# Shaping a minibinder against a DUF306 protein

The surface our binder covers is a stretch of β-strands with a loop along one edge, on a DUF306 domain-containing protein from Alphaproteobacteria. It mixes hydrophobic side chains with long, charged ones, mostly lysine and arginine.

Target sequence: MKRFYILLIYILFIKNNPANAIDPLTWESKGNIIREEVIDFPSGKKFISLKHEGGFETSMARYGSYFCSGNIFYNQKGNLEKMIYACEFIDQKGDKFFAIGSRNKGSDTDRSIGRMTIIEGQKFWKNYEGKICIYGLEYVNKTVFIKAKCN

Starting binder, a 68-residue helical miniprotein: SALERVLDDMARFSPEARRYAEFLRGEDPEDVEVFLSLVASSADSFPPGSPFAIAARFGQQLEAFKRQ

Co-folded model of the target and the binder:
């Protein structure tokens, strides 16, 4: 009797505890390409080092600045073969989170859908370590627009 | 599938939307569905014909279909 009652109360507290319910993180960013370095191979392959930075806003009443750095390798057909990048986000309280992502395929268009993982977070953002963010991105001239949802 | 029907409708909507649908067919369908659902509420926030405007418009259609 007592063990069943204690277990039932414990289950109700877990289900109704708002501290255990973490809403999905969404974020948007707008930024500019600040550095682009290109190595053109004689075969038509291309290596690009790309950096962009700007502002971000989230569904958690947190907003701030971000910086991304990455490398992209295109084969001689102009198709993306490898891409890896990391991003640093710094909110208005100075708390940071960091994400890393990679792609092994893609078109030569100015858009992508991809995944990145929050690998490290400070303070508030520690709660989001390990979250996988699905994003869509578009380049317009040298400006980059990103919308993402993390689960 | 609901996503395939939405992408077929997208491809018939305009030349720009057809090109966008071809792009999305090359991506992971689970990721495409999450992204289309994410932007569905923003249909009027972007210039008509832009990639995010197309995504938002047909994200609304995907959400409506999934409620059936």
């Amino acid at each position: 009797m007592k063990r069943f009652y204690i277990l039932l109360i414990y289950i109700l507290f877990i289900k109704n505890n708002p501290a255990n319910a973490i809403d999905p993180l969404t974020w948007e960013s707008k930024g500019n390409i600040i550095r682009e370095e290109v190595i053109d191979f004689p075969s038509g392959k291309k290596f690009i080092s790309l950096k962009h930075e700007g502002g971000f806003e989230t569904s958690m009443a947190r907003y701030g600045s971000y910086f991304c750095s990455g490398n992209i390798f295109y084969n001689q057909k102009g198709n993306l073969e490898k891409m890896i990048y990391a991003c640093e986000f710094i909110d208005q309280k100075g708390d940071k989170f960091f994400a890393i992502g990679s792609r092994n395929k893609g078109s030569d268009t100015d858009r992508s859908i991809g995944r990145m993982t929050i690998i490290e977070g400070q303070k508030f953002w520690k709660n989001y370590e390990g979250k996988i963010c699905i994003y869509g991105l578009e380049y317009v001239n040298k400006t980059v627009f990103i919308k993402a949802k993390c689960n | 599938s609901a996503l395939e029907r939405v992408l077929d409708d997208m491809a018939r909507f305009s030349p720009e939307a057809r090109r966008y649908a071809e792009f999305l067919r090359g991506e992971d369908p689970e990721d495409v569905e999450v992204f289309l659902s994410l932007v569905a509420s923003s249909a009027d926030s972007f210039p008509p014909g832009s990639p995010f405007a197309i995504a938002a418009r047909f994200g609304q259609q995907l959400e409506a279909f999934k409620r059936q």

All structures and binding effects here come from computation, and none from measurement. Each mutant is compared with the current lead, the best design up to that point. Substitutions are always in the binder.

## 1. E27->M + V39->Y

What does this pair do to binding?

Prediction: Negative. Loop residue 27 touches target I113 either way. In helix 3, Y39 keeps valine's contact with target K147 and adds a hydrogen bond to the backbone of target G136. But the binder shifts, and its Y20 and F23 lose target R111, which may outweigh the new bond.

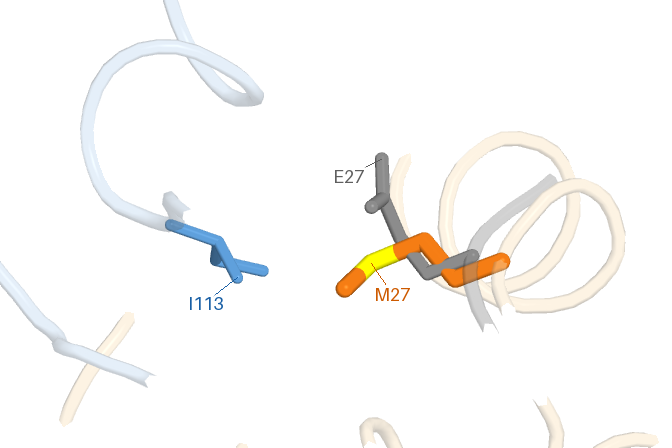
E27->M beside target I113, with the old binder laid onto the new pose: old side chain gray, new one orange, target residues blue. These views use one predicted model apiece and draw its polar contacts as dashes; the description keeps to bonds found in a majority of the models.

## 2. D31->A + F35->M

Is this pair worth making?

Prediction: Probably not; binding falls sharply, and the binder cannot be placed reliably. In helix 3, D31 forms a salt bridge with target R115, while F35 lies against target I113, Y135 and G136. Losing the charge, the flat ring or both could be responsible.

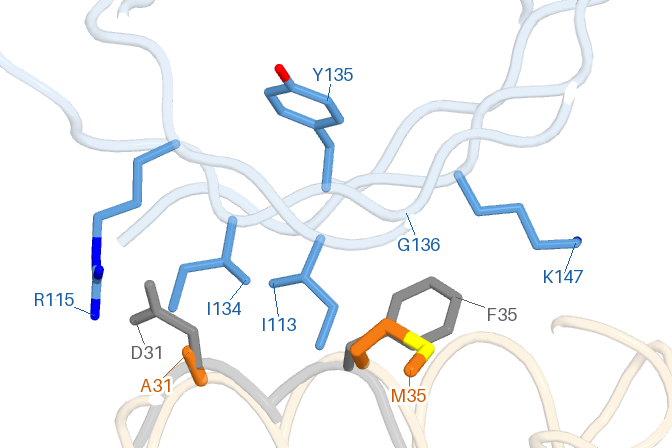
D31->A and F35->M with target I113, R115, I134, Y135 and G136.

## 3. F23->R + V39->Y

Would these substitutions raise or lower binding?

Prediction: Lower it, most likely, and the binder's position becomes uncertain. F23, in helix 2, covers target R111, S112 and I113, so arginine would bring like charges together. Yet Y39 appears in both this mutant and the first, and may share the blame.

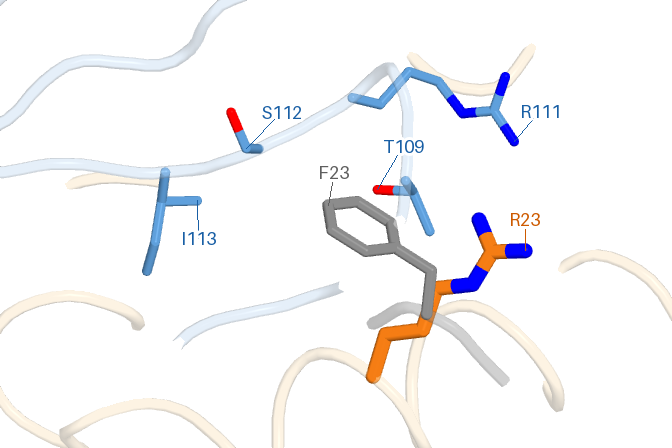
F23->R with target T109, R111, S112 and I113.

## 4. R19->Q + G26->D

Is this mutant's binding stronger or weaker?

Prediction: Neither; about equal. Both sites are in helix 2, and neither residue at 19 holds a lasting contact. G26 hydrogen-bonds through its backbone to target K105, whereas D26 bonds to target S107, plausibly an even trade.

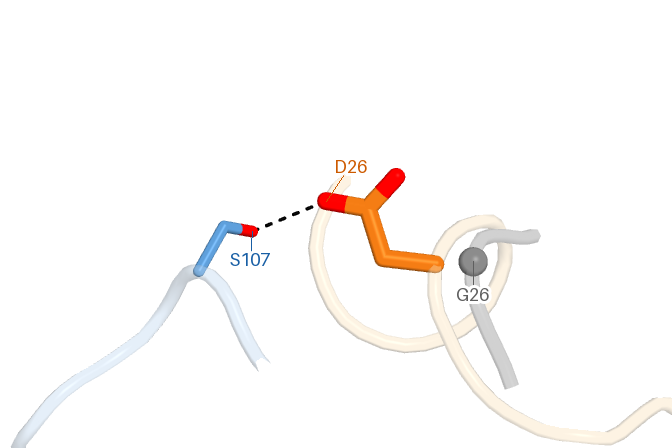
G26->D with target S107.

## 5. V34->A + F52->M

What is the effect on binding here?

Prediction: Strongly negative, with no dependable bound arrangement. V34, in helix 3, meets target I134 and K149; loop residue F52 meets target E138, F145 and K147. Both substitutions shrink the nonpolar surface available for packing, and we cannot separate their costs.

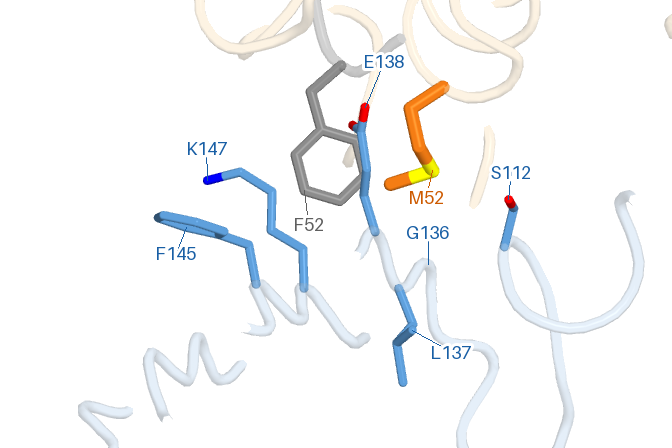
F52->M with target G136, L137, E138, F145 and K147.

## 6. Y20->E + V34->F

Should we make these two changes?

Prediction: Probably not; binding drops steeply, and the docking is unreliable. Glutamate removes the helix 2 ring that rests on target R111. Phenylalanine may be too bulky where valine fits against target I134 and K149. Either could do the damage.

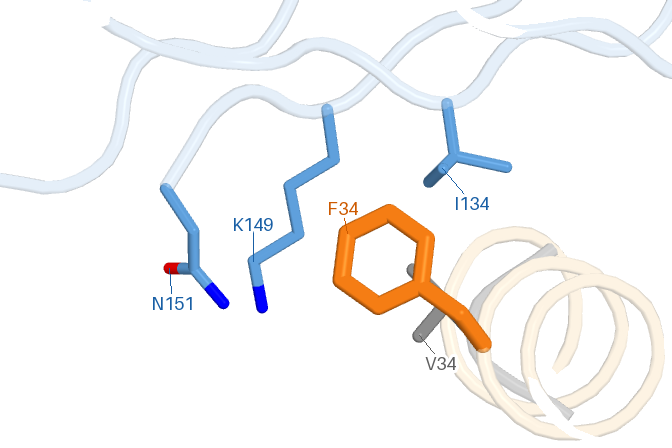
V34->F with target I134, K149 and N151.

## 7. F46->H

Does histidine here push binding up or down?

Prediction: Up, most likely. This loop position touches target K147 with either ring, and binder F35 now reaches that lysine too. A smaller, more polar ring may suit the charged neighbor and let helix 3 settle closer. H46 joins the current lead.

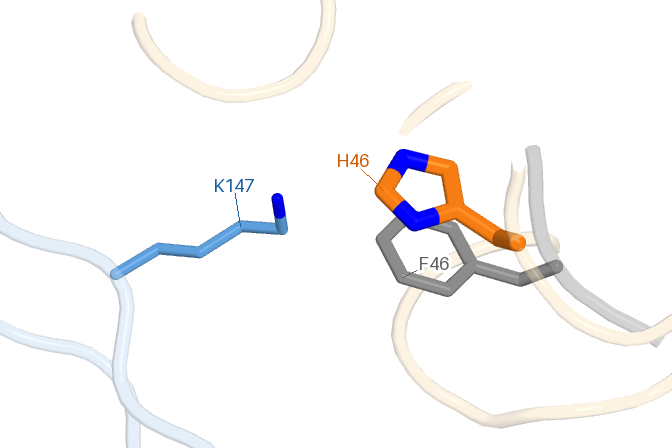
F46->H with target K147.

## 8. F35->Y + L38->V

Which word fits this mutant's binding, stronger or weaker?

Prediction: Weaker. In helix 3, Y35 keeps phenylalanine's partners. The shorter V38 still meets target K147, A148 and K149 but no longer reaches target T26, and binder L24 loses target I113. Thinner packing is a reasonable explanation, though the added hydroxyl may also cost something.

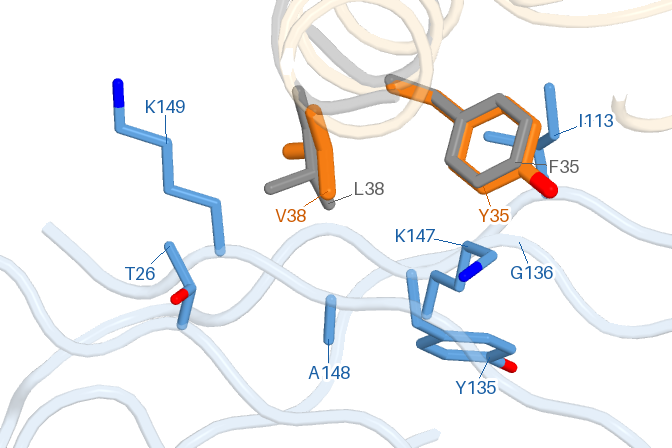
F35->Y and L38->V with target T26, I113, Y135, G136, K147, A148 and K149.

## 9. F23->Y + L38->E

How does binding respond?

Prediction: Positively. Y23 trades contact with target D108 and R111 for G106 and S107, and hydrogen-bonds to the backbone of target I113. E38 keeps target T26 and K149 but gives up K147 and A148. Elsewhere, binder E16 meets target R111, binder D28 pairs with target R115, and binder V32 reaches target I113.

The hydroxyl may anchor helix 2 more favorably, although this pair cannot settle the credit. Both substitutions enter the current lead.

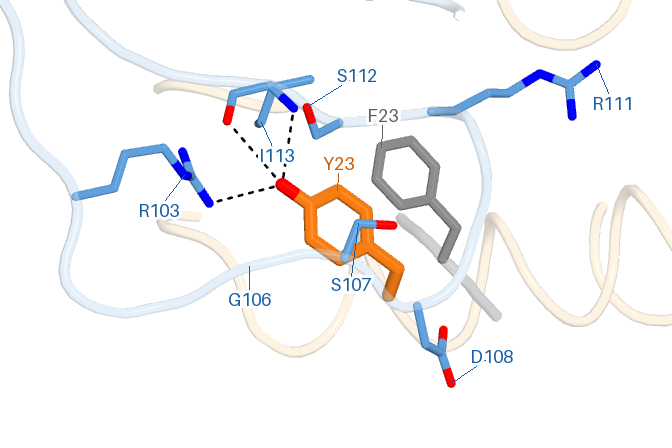
F23->Y with target G106, S107, D108, R111, S112 and I113.

## 10. R19->Y

Is tyrosine worth trying here?

Prediction: Probably not; binding falls heavily, and no trustworthy placement emerges. R19 only grazes target T109, so its contacts do not explain the loss. Glutamine was tolerated in mutant 4, on an earlier lead, so perhaps the ring's bulk is the trouble.

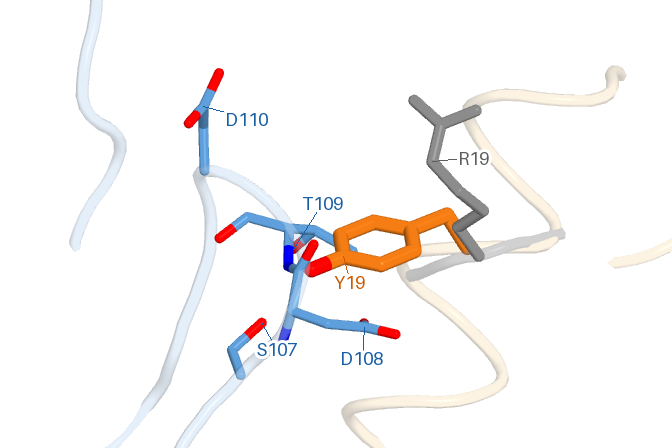
R19->Y, laid onto the earlier design's pose, with target S107, D108, T109 and D110.

## 11. R19->Q + Y23->S

Should we expect binding to rise or fall?

Prediction: Fall, and by a lot. Q19 gains a hydrogen bond to target R111, but binder E16 loses its salt bridge to that arginine. S23 merely brushes target D108 and R111, giving up tyrosine's packing and backbone bond. A hydroxyl apparently needs the ring's reach, though Q19 may contribute to the loss.

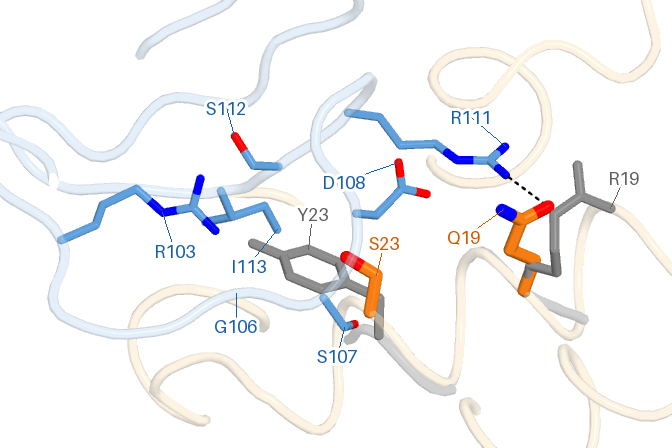
R19->Q and Y23->S with target G106, S107, D108, R111, S112 and I113.

## 12. E16->M + E38->L

Does this mutant bind more strongly or more weakly?

Prediction: Much more weakly. L38 recovers target K147 and A148. In helix 2, M16 still touches target R111 but cannot form glutamate's salt bridge. Binder F35 also loses target K147, and the contacts of binder P51 and F52 rearrange. The missing charge is a plausible cause.

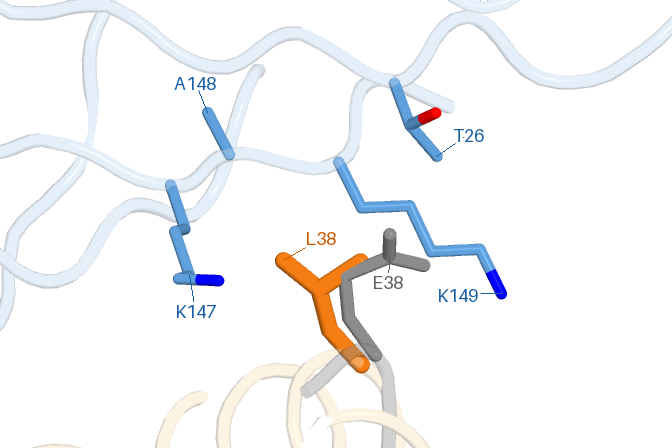
E38->L with target T26, K147, A148 and K149.

## 13. E27->Y + F52->S

What effect do these loop substitutions have on binding?

Prediction: Strongly negative, leaving the binding geometry in doubt. E27 touches target I113, while F52 now spreads over target G136, L137, F145, I146 and K147. Serine could fill little of that space, although the tyrosine at 27 may also interfere.

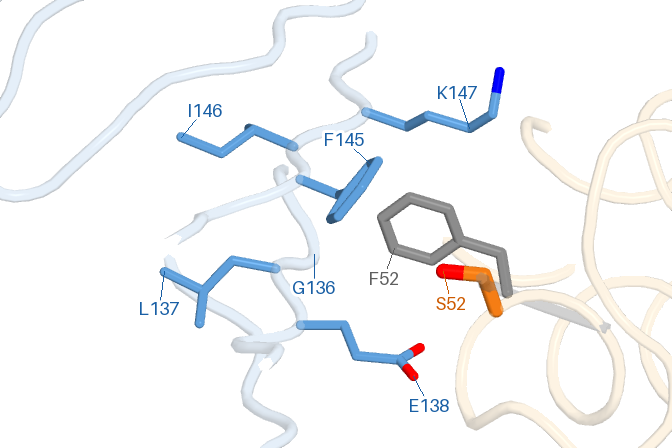
F52->S, laid onto the earlier design's pose, with target G136, L137, E138, F145, I146 and K147.

## 14. D28->Q + E38->L

Is this combination worth it?

Prediction: Probably, yes; binding gains. Loop residue 28 gives up its salt bridge to target R115 and keeps no regular contact, while L38 again covers target K147 and A148. Leucine's broader packing seems to help, though Q28 may contribute.

Mutant 12 restores the same leucine, so its loss now points more firmly to E16->M. Salt bridges evidently differ in value. Q28 and L38 pass into the current lead.

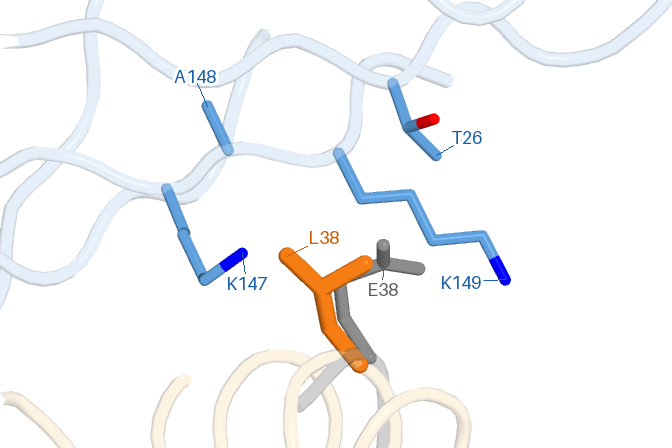
E38->L with target T26, K147, A148 and K149.

## 15. Y23->F + Q61->E

Would this pair lift binding or lower it?

Prediction: Lower it, and substantially. F23 returns to target D108 and R111, without the bond to the I113 backbone. Binder E16 loses its salt bridge, and binder V32 loses target I113. Residue 61, in helix 4, has no persistent target contact in either form, so the missing hydroxyl is the likelier cause.

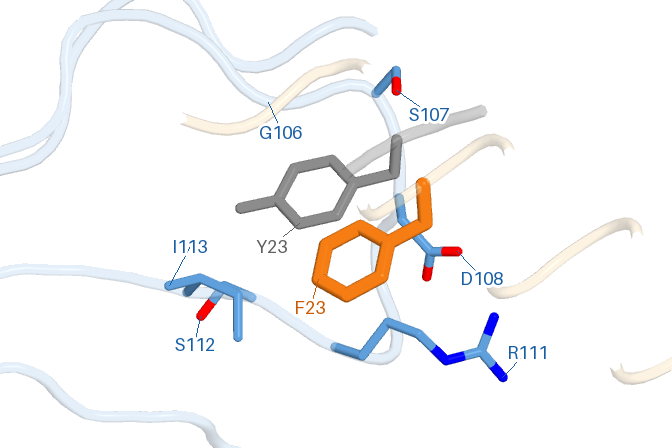
Y23->F with target G106, S107, D108, R111, S112 and I113.

## 16. K66->L

Stronger binding, or weaker?

Prediction: Neither; about the same. Neither lysine nor leucine engages the target from this helix 4 position, which presumably explains the indifference.

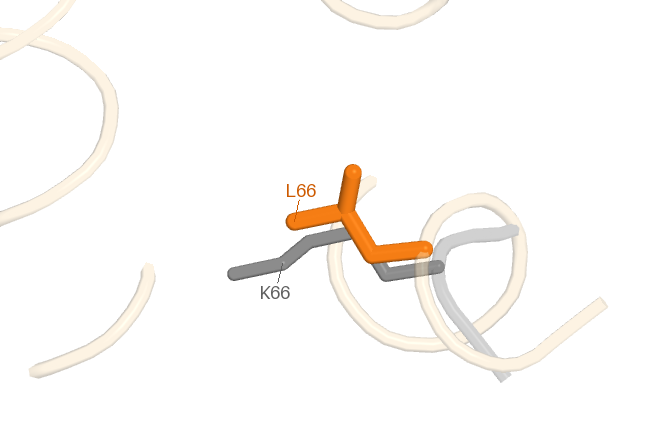
K66->L, with no target residue close enough to draw.

## 17. F52->R

What is the verdict on binding?

Prediction: Negative, and strongly so. R52 forms a salt bridge with target E138 but gives up the ring's broad packing and the backbone hydrogen bond to that glutamate. Binder F35 loses target K147, and binder P51 loses target F145. This lone substitution suggests that a charge pair cannot replace the aromatic fit.

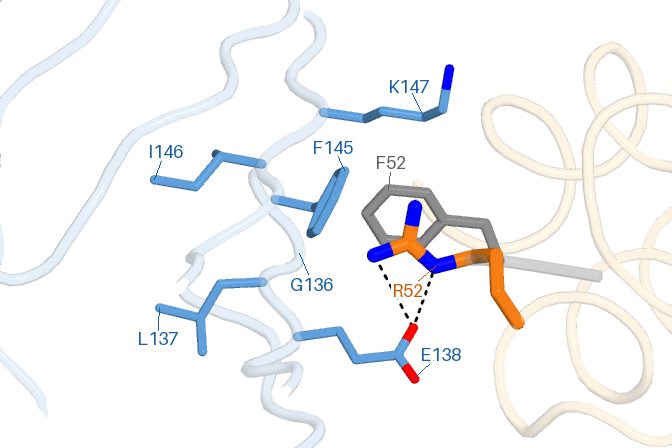
F52->R with target G136, L137, E138, F145, I146 and K147.

## What this target wants

The best design is mutant 14, which differs from the start by F23->Y + D28->Q + F46->H. Its interface is modelled with confidence, and its predicted binding is far better than the starting binder's.

Final binder: SALERVLDDMARFSPEARRYAEYLRGEQPEDVEVFLSLVASSADSHPPGSPFAIAARFGQQLEAFKRQ

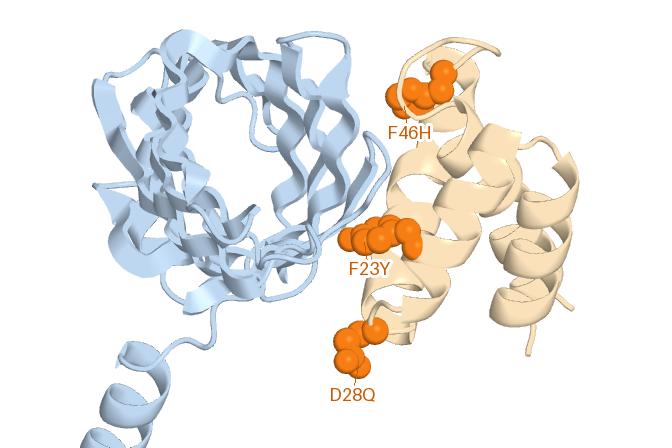
The final complex, with the target pale blue, the binder pale orange and the side chains that differ from the start as orange spheres.

At binder helix 2, the predictions favor tyrosine at 23, long enough to hydrogen-bond to the target's I113 backbone, and glutamate at 16 to pair with target R111. Binder Y20 rests on that same arginine.

Along helix 3, they favor keeping D31 opposite target R115, with V34, F35 and L38 lying over the strands and the nonpolar stems of target K147 and K149. These preferences come from paired substitutions, so each is tentative. In the following loop, single substitutions give firmer evidence: histidine at 46 beside target K147, and phenylalanine at 52 against the hydrophobic patch around target F145.

The predictions argue against tyrosine at 19 and, less cleanly, at 39, and against small or charged replacements for the rings at 23 and 52. A new polar bond is unlikely to pay if it costs the packing around it.